# Side-chain changes in a nanobody against a DUF6884 protein

The target was a bacterial DUF6884 domain-containing protein, of which this sequence may be a single domain: MALVSCVSAKRSHAAPAGDLYTSALFEKAKRYAMSNAGSWYVLSAKHGLLAPHTVVEPYEMTLNDMPSRERREWARKVTAQLERVVAPGDTVLFLAGAKYREGLMPPLRARDVEVVVPMAGMRIGEQLAWLTRQNAR

Its site spanned helices, strands and loops, and the starting binder was this nanobody (VHH): QVQLQESGGGLVQPGGSLRLSCAASGSISSFNGVGWYRQPPGKQREWVATILGRNLINYADSVKGRFAISRDNAKNTVYLQMNDLKPEDTAVYYCNAFRNGTESWGQGTQVTVSS

Predicted structure:
Amino acid sequence: MALVSCVSAKRSHAAPAGDLYTSALFEKAKRYAMSNAGSWYVLSAKHGLLAPHTVVEPYEMTLNDMPSRERREWARKVTAQLERVVAPGDTVLFLAGAKYREGLMPPLRARDVEVVVPMAGMRIGEQLAWLTRQNAR
Amino acid sequence: QVQLQESGGGLVQPGGSLRLSCAASGSISSFNGVGWYRQPPGKQREWVATILGRNLINYADSVKGRFAISRDNAKNTVYLQMNDLKPEDTAVYYCNAFRNGTESWGQGTQVTVSS
């Protein structure tokens, strides 16, 4: 399973969550997730865990602007949502920034779920270059 | 910086088998992914197989069902079992590992499948 975080750039109208976000980073991460994992979901600042086909309205919200208390509340909500789609022994591939993943990784590991963060520590330009190389396969 | 060294290449007849090994100078359990690429004569390097984490395994369509990637973290070694080899599998095979987007590559081992 892969988790892709939302980005601020969005379409101006309702769309499936997998098609709502318009940045190059999101599109490259989406392609990587579809090629390398059996399933994928969007981590939405507003909605939590979204299946890619779920139609949602565009919104203006990011975890990057949330106080720590609100991010922890968001992480508890998403952790509960993940319990229905992730089982012990699974591997979760994170294609998401630190603020989106930090509250999710400990409870996943506690359930014997492996977490993989292939782009940890990279700046955005490095992430784009790496995804471009991976997707050219 | 981790160094990777491939071994196990050689000359084999069509339908034969080889097992490639990739020894790492450091712990491979710290890598996000490990894999194999190959460069056929006169062609660009192409992806063969990848393990992400402990069990997300993917293969190129041309090798599915014939090749098997595995790793042994205790031995810091990645393997590629190649069965039912065909002349089109002739290439230099490269081991690859990545962590946090930093990639390491081996020197390559030649595999030649010839009747």

Numbering runs sequentially along each chain, not by an antibody scheme. All structures and binding effects were computed rather than measured.

The target's strands presented Thr91, Leu93, Glu114 and Val116; its helices supplied Asn36, Trp130 and Arg133; and its loops added Pro118, Ala120, Met122 and Arg137. The binder's CDR1 lay against Pro118, CDR2 reached the strands, Asn36 and Arg137, and CDR3 met Trp130 and Arg133. Each variant was made from, and compared with, the best design so far, called the baseline.

## N58T

Due to N58T, the predicted interaction was reinforced. In the binder's CDR2, Asn58 had rested against target Asn36 and hydrogen-bonded to its backbone. Thr58 kept the packing without the bond, suggesting that a compact fit mattered more here. This variant became the baseline.

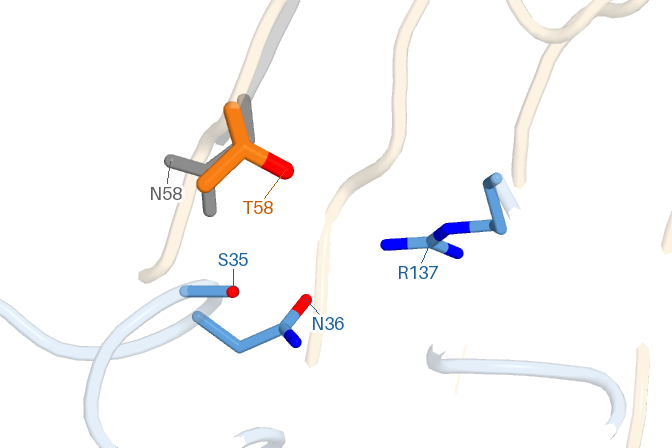
N58T beside target Ser35, Asn36 and Arg137, with the old side chain gray, the new one orange and target residues blue. These views use one predicted model apiece and draw its polar contacts as dashes; the text goes by what most predictions agree on, which may be fewer bonds.

## R54K

R54K lowered the predicted affinity relative to the baseline. CDR2 Arg54 had formed a salt bridge with target Asp112 and a hydrogen bond to its backbone. Lysine kept only the contacts with target Glu114, and binder Asn55 lost its hydrogen bond to target Thr91. Positive charge alone apparently could not replace arginine's reach and broad guanidinium group.

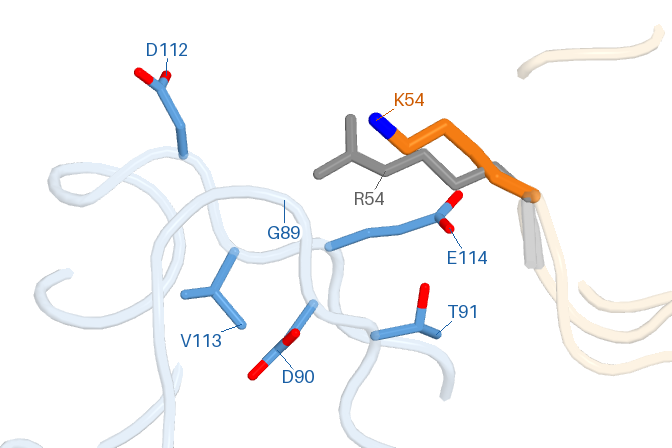
R54K near target Thr91, Asp112 and Glu114.

## L56F, T58S and N100T

When L56F, T58S and N100T were combined, expected affinity decreased sharply. In CDR2, Leu56 had contacted target Thr91 and Thr58 had contacted target Asn36, while CDR3 Asn100 only grazed the target loop around Ala120. The variant could not be placed reliably, so contacts could not explain the loss or assign it to one change.

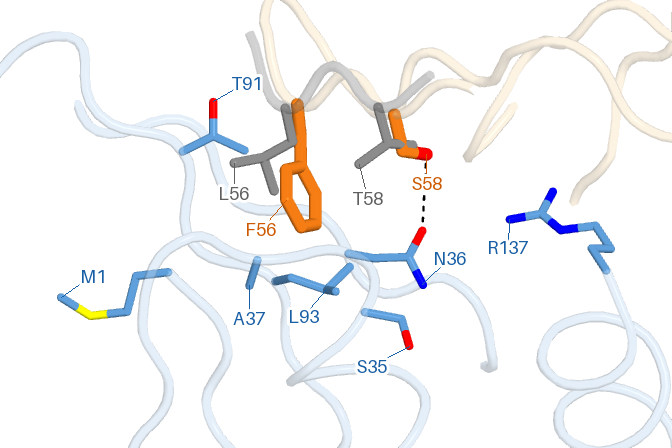
L56F and T58S near target Asn36, Thr91 and Leu93.

## G53S

With G53S in place, the binder was predicted to underperform the baseline by a wide margin. CDR2 Gly53 had only brushed target Thr91, Glu114 and Val116, and the serine variant had no dependable binding geometry. Glycine fits tight spaces and adopts backbone angles that other residues resist; either property may have mattered.

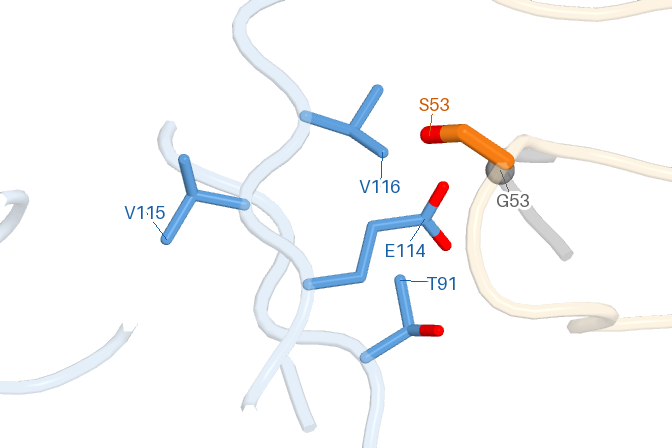
G53S laid onto the earlier design's pose, beside target Thr91, Glu114 and Val116.

## F98L

For F98L, the affinity prediction went up. CDR3 Phe98 had packed against target Pro118 and Trp130, and leucine kept these while also reaching Met122. Elsewhere, binder Asn32 gained packing against target Val117, binder Gly101 formed a backbone-to-backbone hydrogen bond with target Ala120, and binder Glu103 recovered the starting design's salt bridge to target Arg133. The smaller hydrophobic side chain probably let the loop settle closer. F98L joined N58T in the baseline.

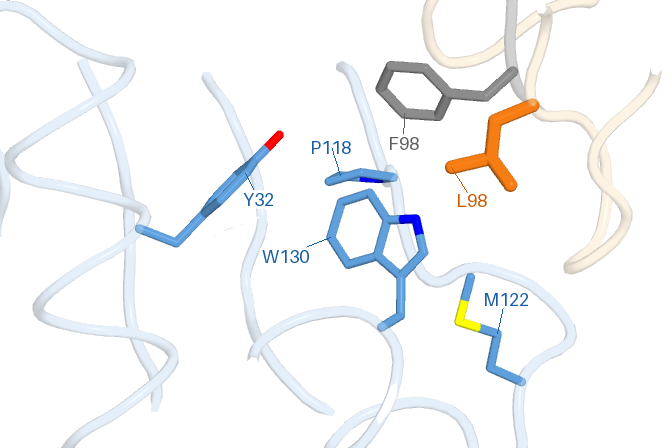
F98L among target Tyr32, Pro118, Met122 and Trp130.

## N32H, L52F and E103D

Due to N32H, L52F and E103D together, the modelled interaction was severely undermined. In CDR1, His32 retained asparagine's contacts with target Val117 but exchanged Pro118 for Val116. CDR2 Leu52 had by now rested on target Leu93, whereas Phe52 met Asn36. In CDR3, the shorter Asp103 lost the salt bridge to target Arg133.

Binder Thr50 also lost its hydrogen bond to target Arg137, and binder Leu98 left target Met122. This variant alone could not show which change did the most harm.

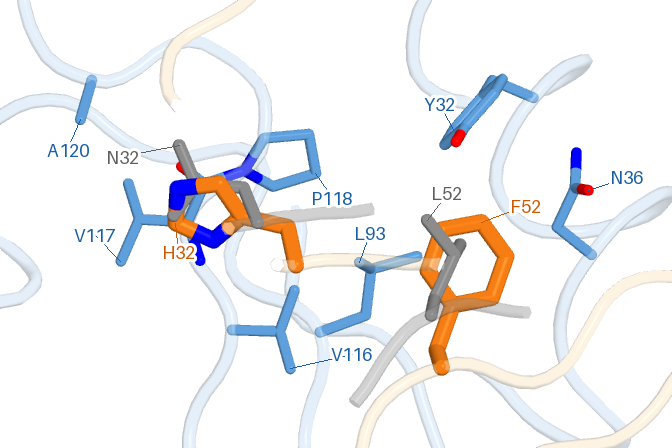
L52F and N32H near target Asn36, Leu93, Val117 and Pro118.

## L52F

Taken alone, L52F greatly lowered the predicted affinity. The binder's new ring kept leucine's contact with target Leu93 and added Asn36 and Val116, so lost packing was not the explanation. A rigid aromatic group may have crowded a space suited to leucine. This change could have accounted for much of the preceding loss.

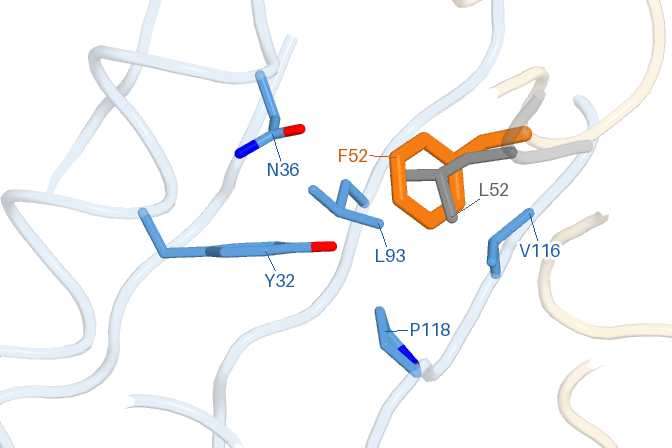
L52F among target Asn36, Leu93 and Val116.

## G101P

When G101P was introduced, expected affinity decreased. Proline lacks a backbone amide hydrogen and restricts loop shape, and either feature could explain why this CDR3 position lost its hydrogen bond with target Ala120. Binder Leu98 also parted from target Pro118 and Met122, while binder Asn32 shifted its packing from target Val117 to Val116.

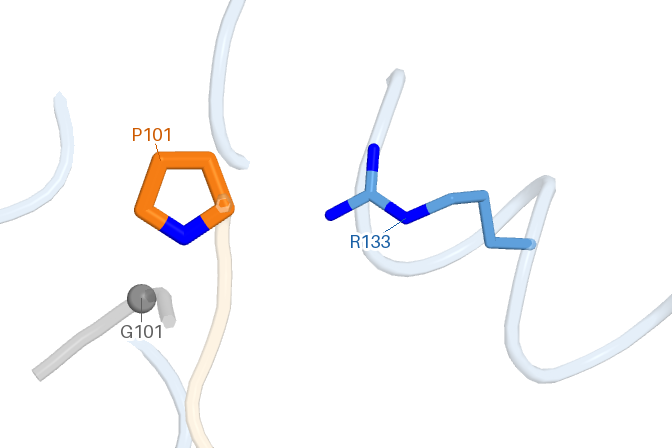
G101P near target Arg133, with the old binder laid onto the new pose.

## T50H, L52I and G53N

With T50H, L52I and G53N in CDR2, predicted binding fell far below the baseline. Binder Thr50 had hydrogen-bonded to target Arg137, Leu52 had leaned on target Leu93, and Gly53 had skimmed target Glu114 and Val116. No trustworthy arrangement emerged for the variant. Added bulk and altered branching plausibly disturbed the loop, but their effects could not be separated.

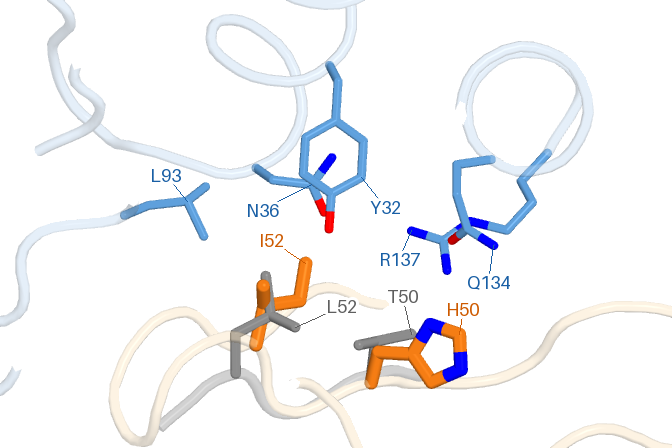
L52I and T50H laid onto the earlier design's pose, near target Asn36, Leu93 and Arg137.

## N100D

For N100D, the affinity prediction was essentially flat. Asparagine and aspartate at this CDR3 position made the same glancing contact with target Ala120 and Gly121. The new negative charge presumably had little to gain or lose at the rim of the interface. The baseline kept Asn100.

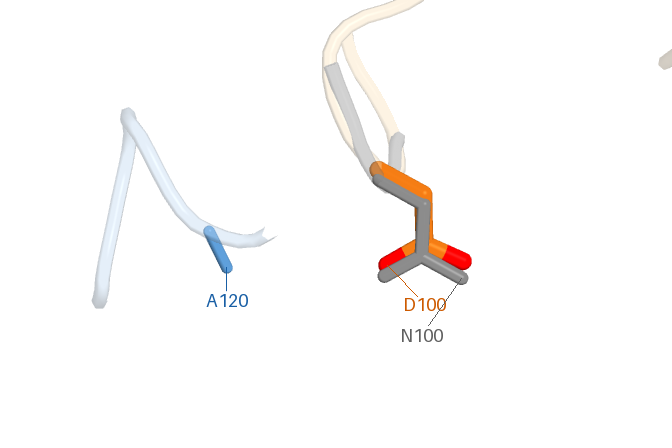
N100D beside target Ala120.

## R54F, L56S and N100S

Due to R54F, L56S and N100S, the computed interaction was greatly weakened. Binder Arg54 had engaged target Gly89, Asp112 and Glu114, binder Leu56 had covered target Thr91, and binder Asn100 had been peripheral. Phenylalanine cannot form a salt bridge and serine offers little packing surface, but the variant's placement was too uncertain to confirm either explanation.

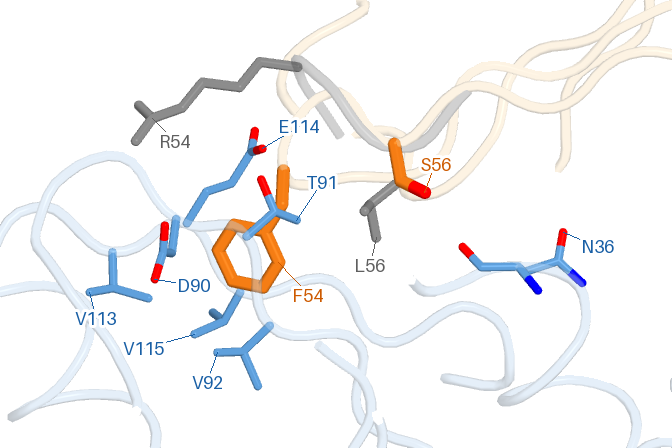
R54F and L56S laid onto the earlier design's pose, near target Asn36, Thr91 and Glu114.

## L52M, R54K and N100K

Relative to the baseline, L52M, R54K and N100K lowered predicted affinity steeply. Binder Met52 contacted target Tyr32 instead of Leu93. Binder Lys54 held target Glu114 but gave up Gly89 and Asp112, while binder Lys100 remained marginal beside target Ala120. R54K had already been unfavorable alone, and leaving Leu93 may have added to the cost.

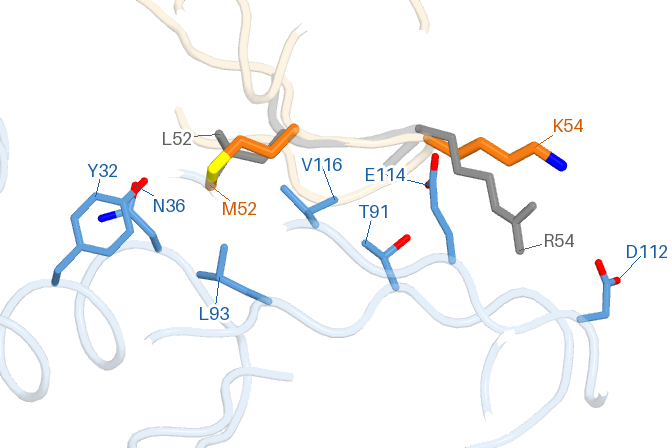
R54K and L52M near target Tyr32, Leu93, Asp112 and Glu114.

## S30D, N32I and L56F

When S30D, N32I and L56F were combined, expected affinity increased. Neither serine nor aspartate at CDR1 position 30 made a lasting target contact. Binder Ile32 stayed against target Pro118 but gave up asparagine's packing and hydrogen bond with Val117. In CDR2, Phe56 extended the packing from target Thr91 to Asn36 and Leu93.

The gain came although binder Arg54 lost its bonds to target Asp112 and binder Asn55 lost its hydrogen bond to target Gly89. Broader hydrophobic packing may have compensated, but no change was isolated, and L56F had also appeared in an unfavorable combination. All three changes entered the baseline.

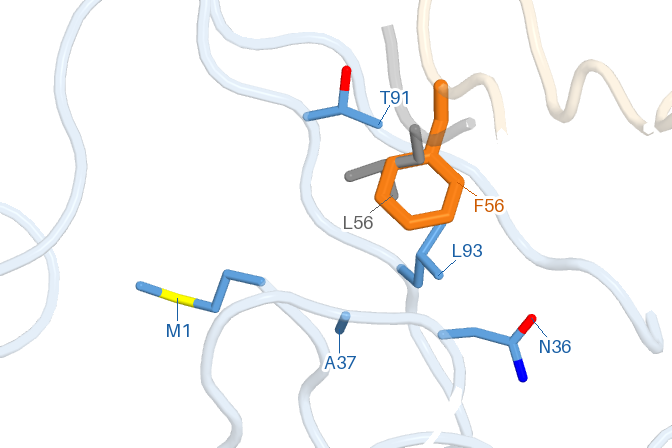
L56F among target Asn36, Thr91 and Leu93.

## I32Q, L98F and E103D

With I32Q, L98F and E103D in place, the binder was predicted to trail the baseline badly. Binder Gln32 lost the packing against target Pro118, only brushing nearby residues. Binder Phe98 kept target Trp130 but not Met122, and binder Asp103 again lacked the salt bridge to target Arg133. Binder Leu52 and Gly101 also lost their respective contacts with target Leu93 and Ala120. The pattern resembled a reversal of the F98L gains, although any of the changes could have contributed.

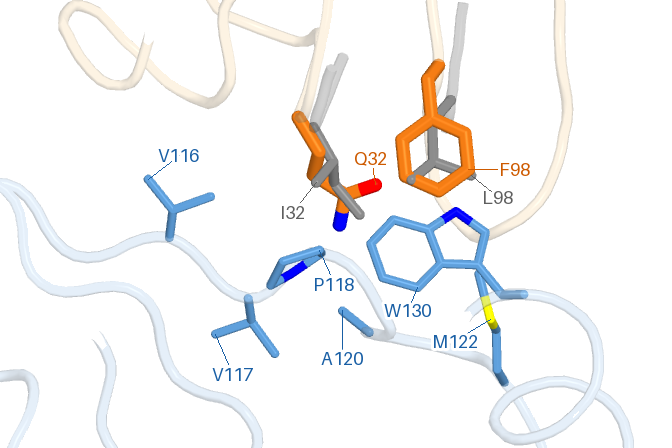
I32Q and L98F near target Pro118, Met122 and Trp130.

## I32W

For I32W, the affinity prediction went sharply down. CDR1 Ile32 had sat against target Pro118, whereas the tryptophan variant yielded no credible complex. The indole ring was probably too large for this space, and the baseline kept isoleucine.

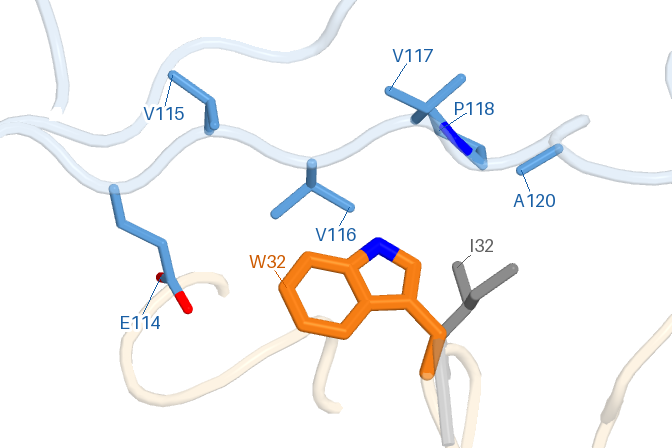
I32W laid onto the earlier design's pose, beside target Val116, Val117 and Pro118.

## The final design

The best design carried S30D, N32I, L56F, N58T and F98L. It was predicted to bind far better than the starting nanobody, and its interface was modelled with confidence.

Final sequence: QVQLQESGGGLVQPGGSLRLSCAASGSISDFIGVGWYRQPPGKQREWVATILGRNFITYADSVKGRFAISRDNAKNTVYLQMNDLKPEDTAVYYCNALRNGTESWGQGTQVTVSS

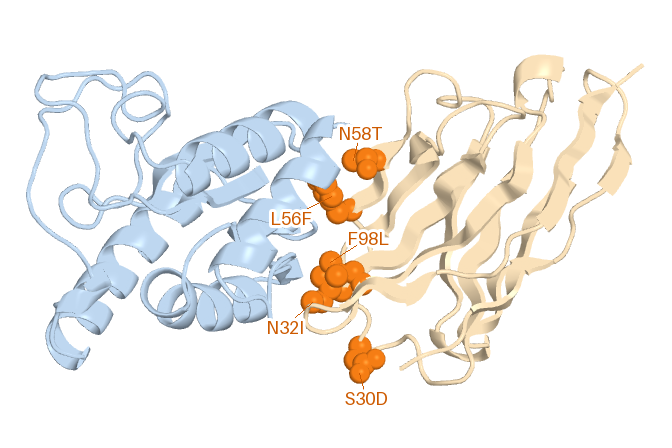
The final complex, with the target pale blue, the binder pale orange and side chains that differ from the start as orange spheres.

## What the predictions favored

The predictions favored hydrophobic side chains sized to their positions: binder Leu52 against target Leu93, and binder Leu98 against target Met122 and Trp130. Binder Ile32 on target Pro118 and binder Phe56 across target Asn36, Thr91 and Leu93 were favored as a group with Asp30. Threonine was preferred to asparagine at binder position 58.

Polar contacts surrounded this packing. Binder Thr50 hydrogen-bonded to target Arg137, which also rested against framework Trp47. The backbones of binder Arg54 and Asn55 bonded to target Glu114, binder Gly101 paired with the backbone of target Ala120, and binder Glu103 reached target Arg133. Arginine was preferred to lysine at binder position 54, although its salt bridge was absent from the final design.

On the binder, the predictions argued against tryptophan at 32, phenylalanine at 52 or 98, serine for Gly53 and proline for Gly101. Shortening Glu103 also looked unfavorable, though it was tested only in combinations, while peripheral position 100 tolerated aspartate.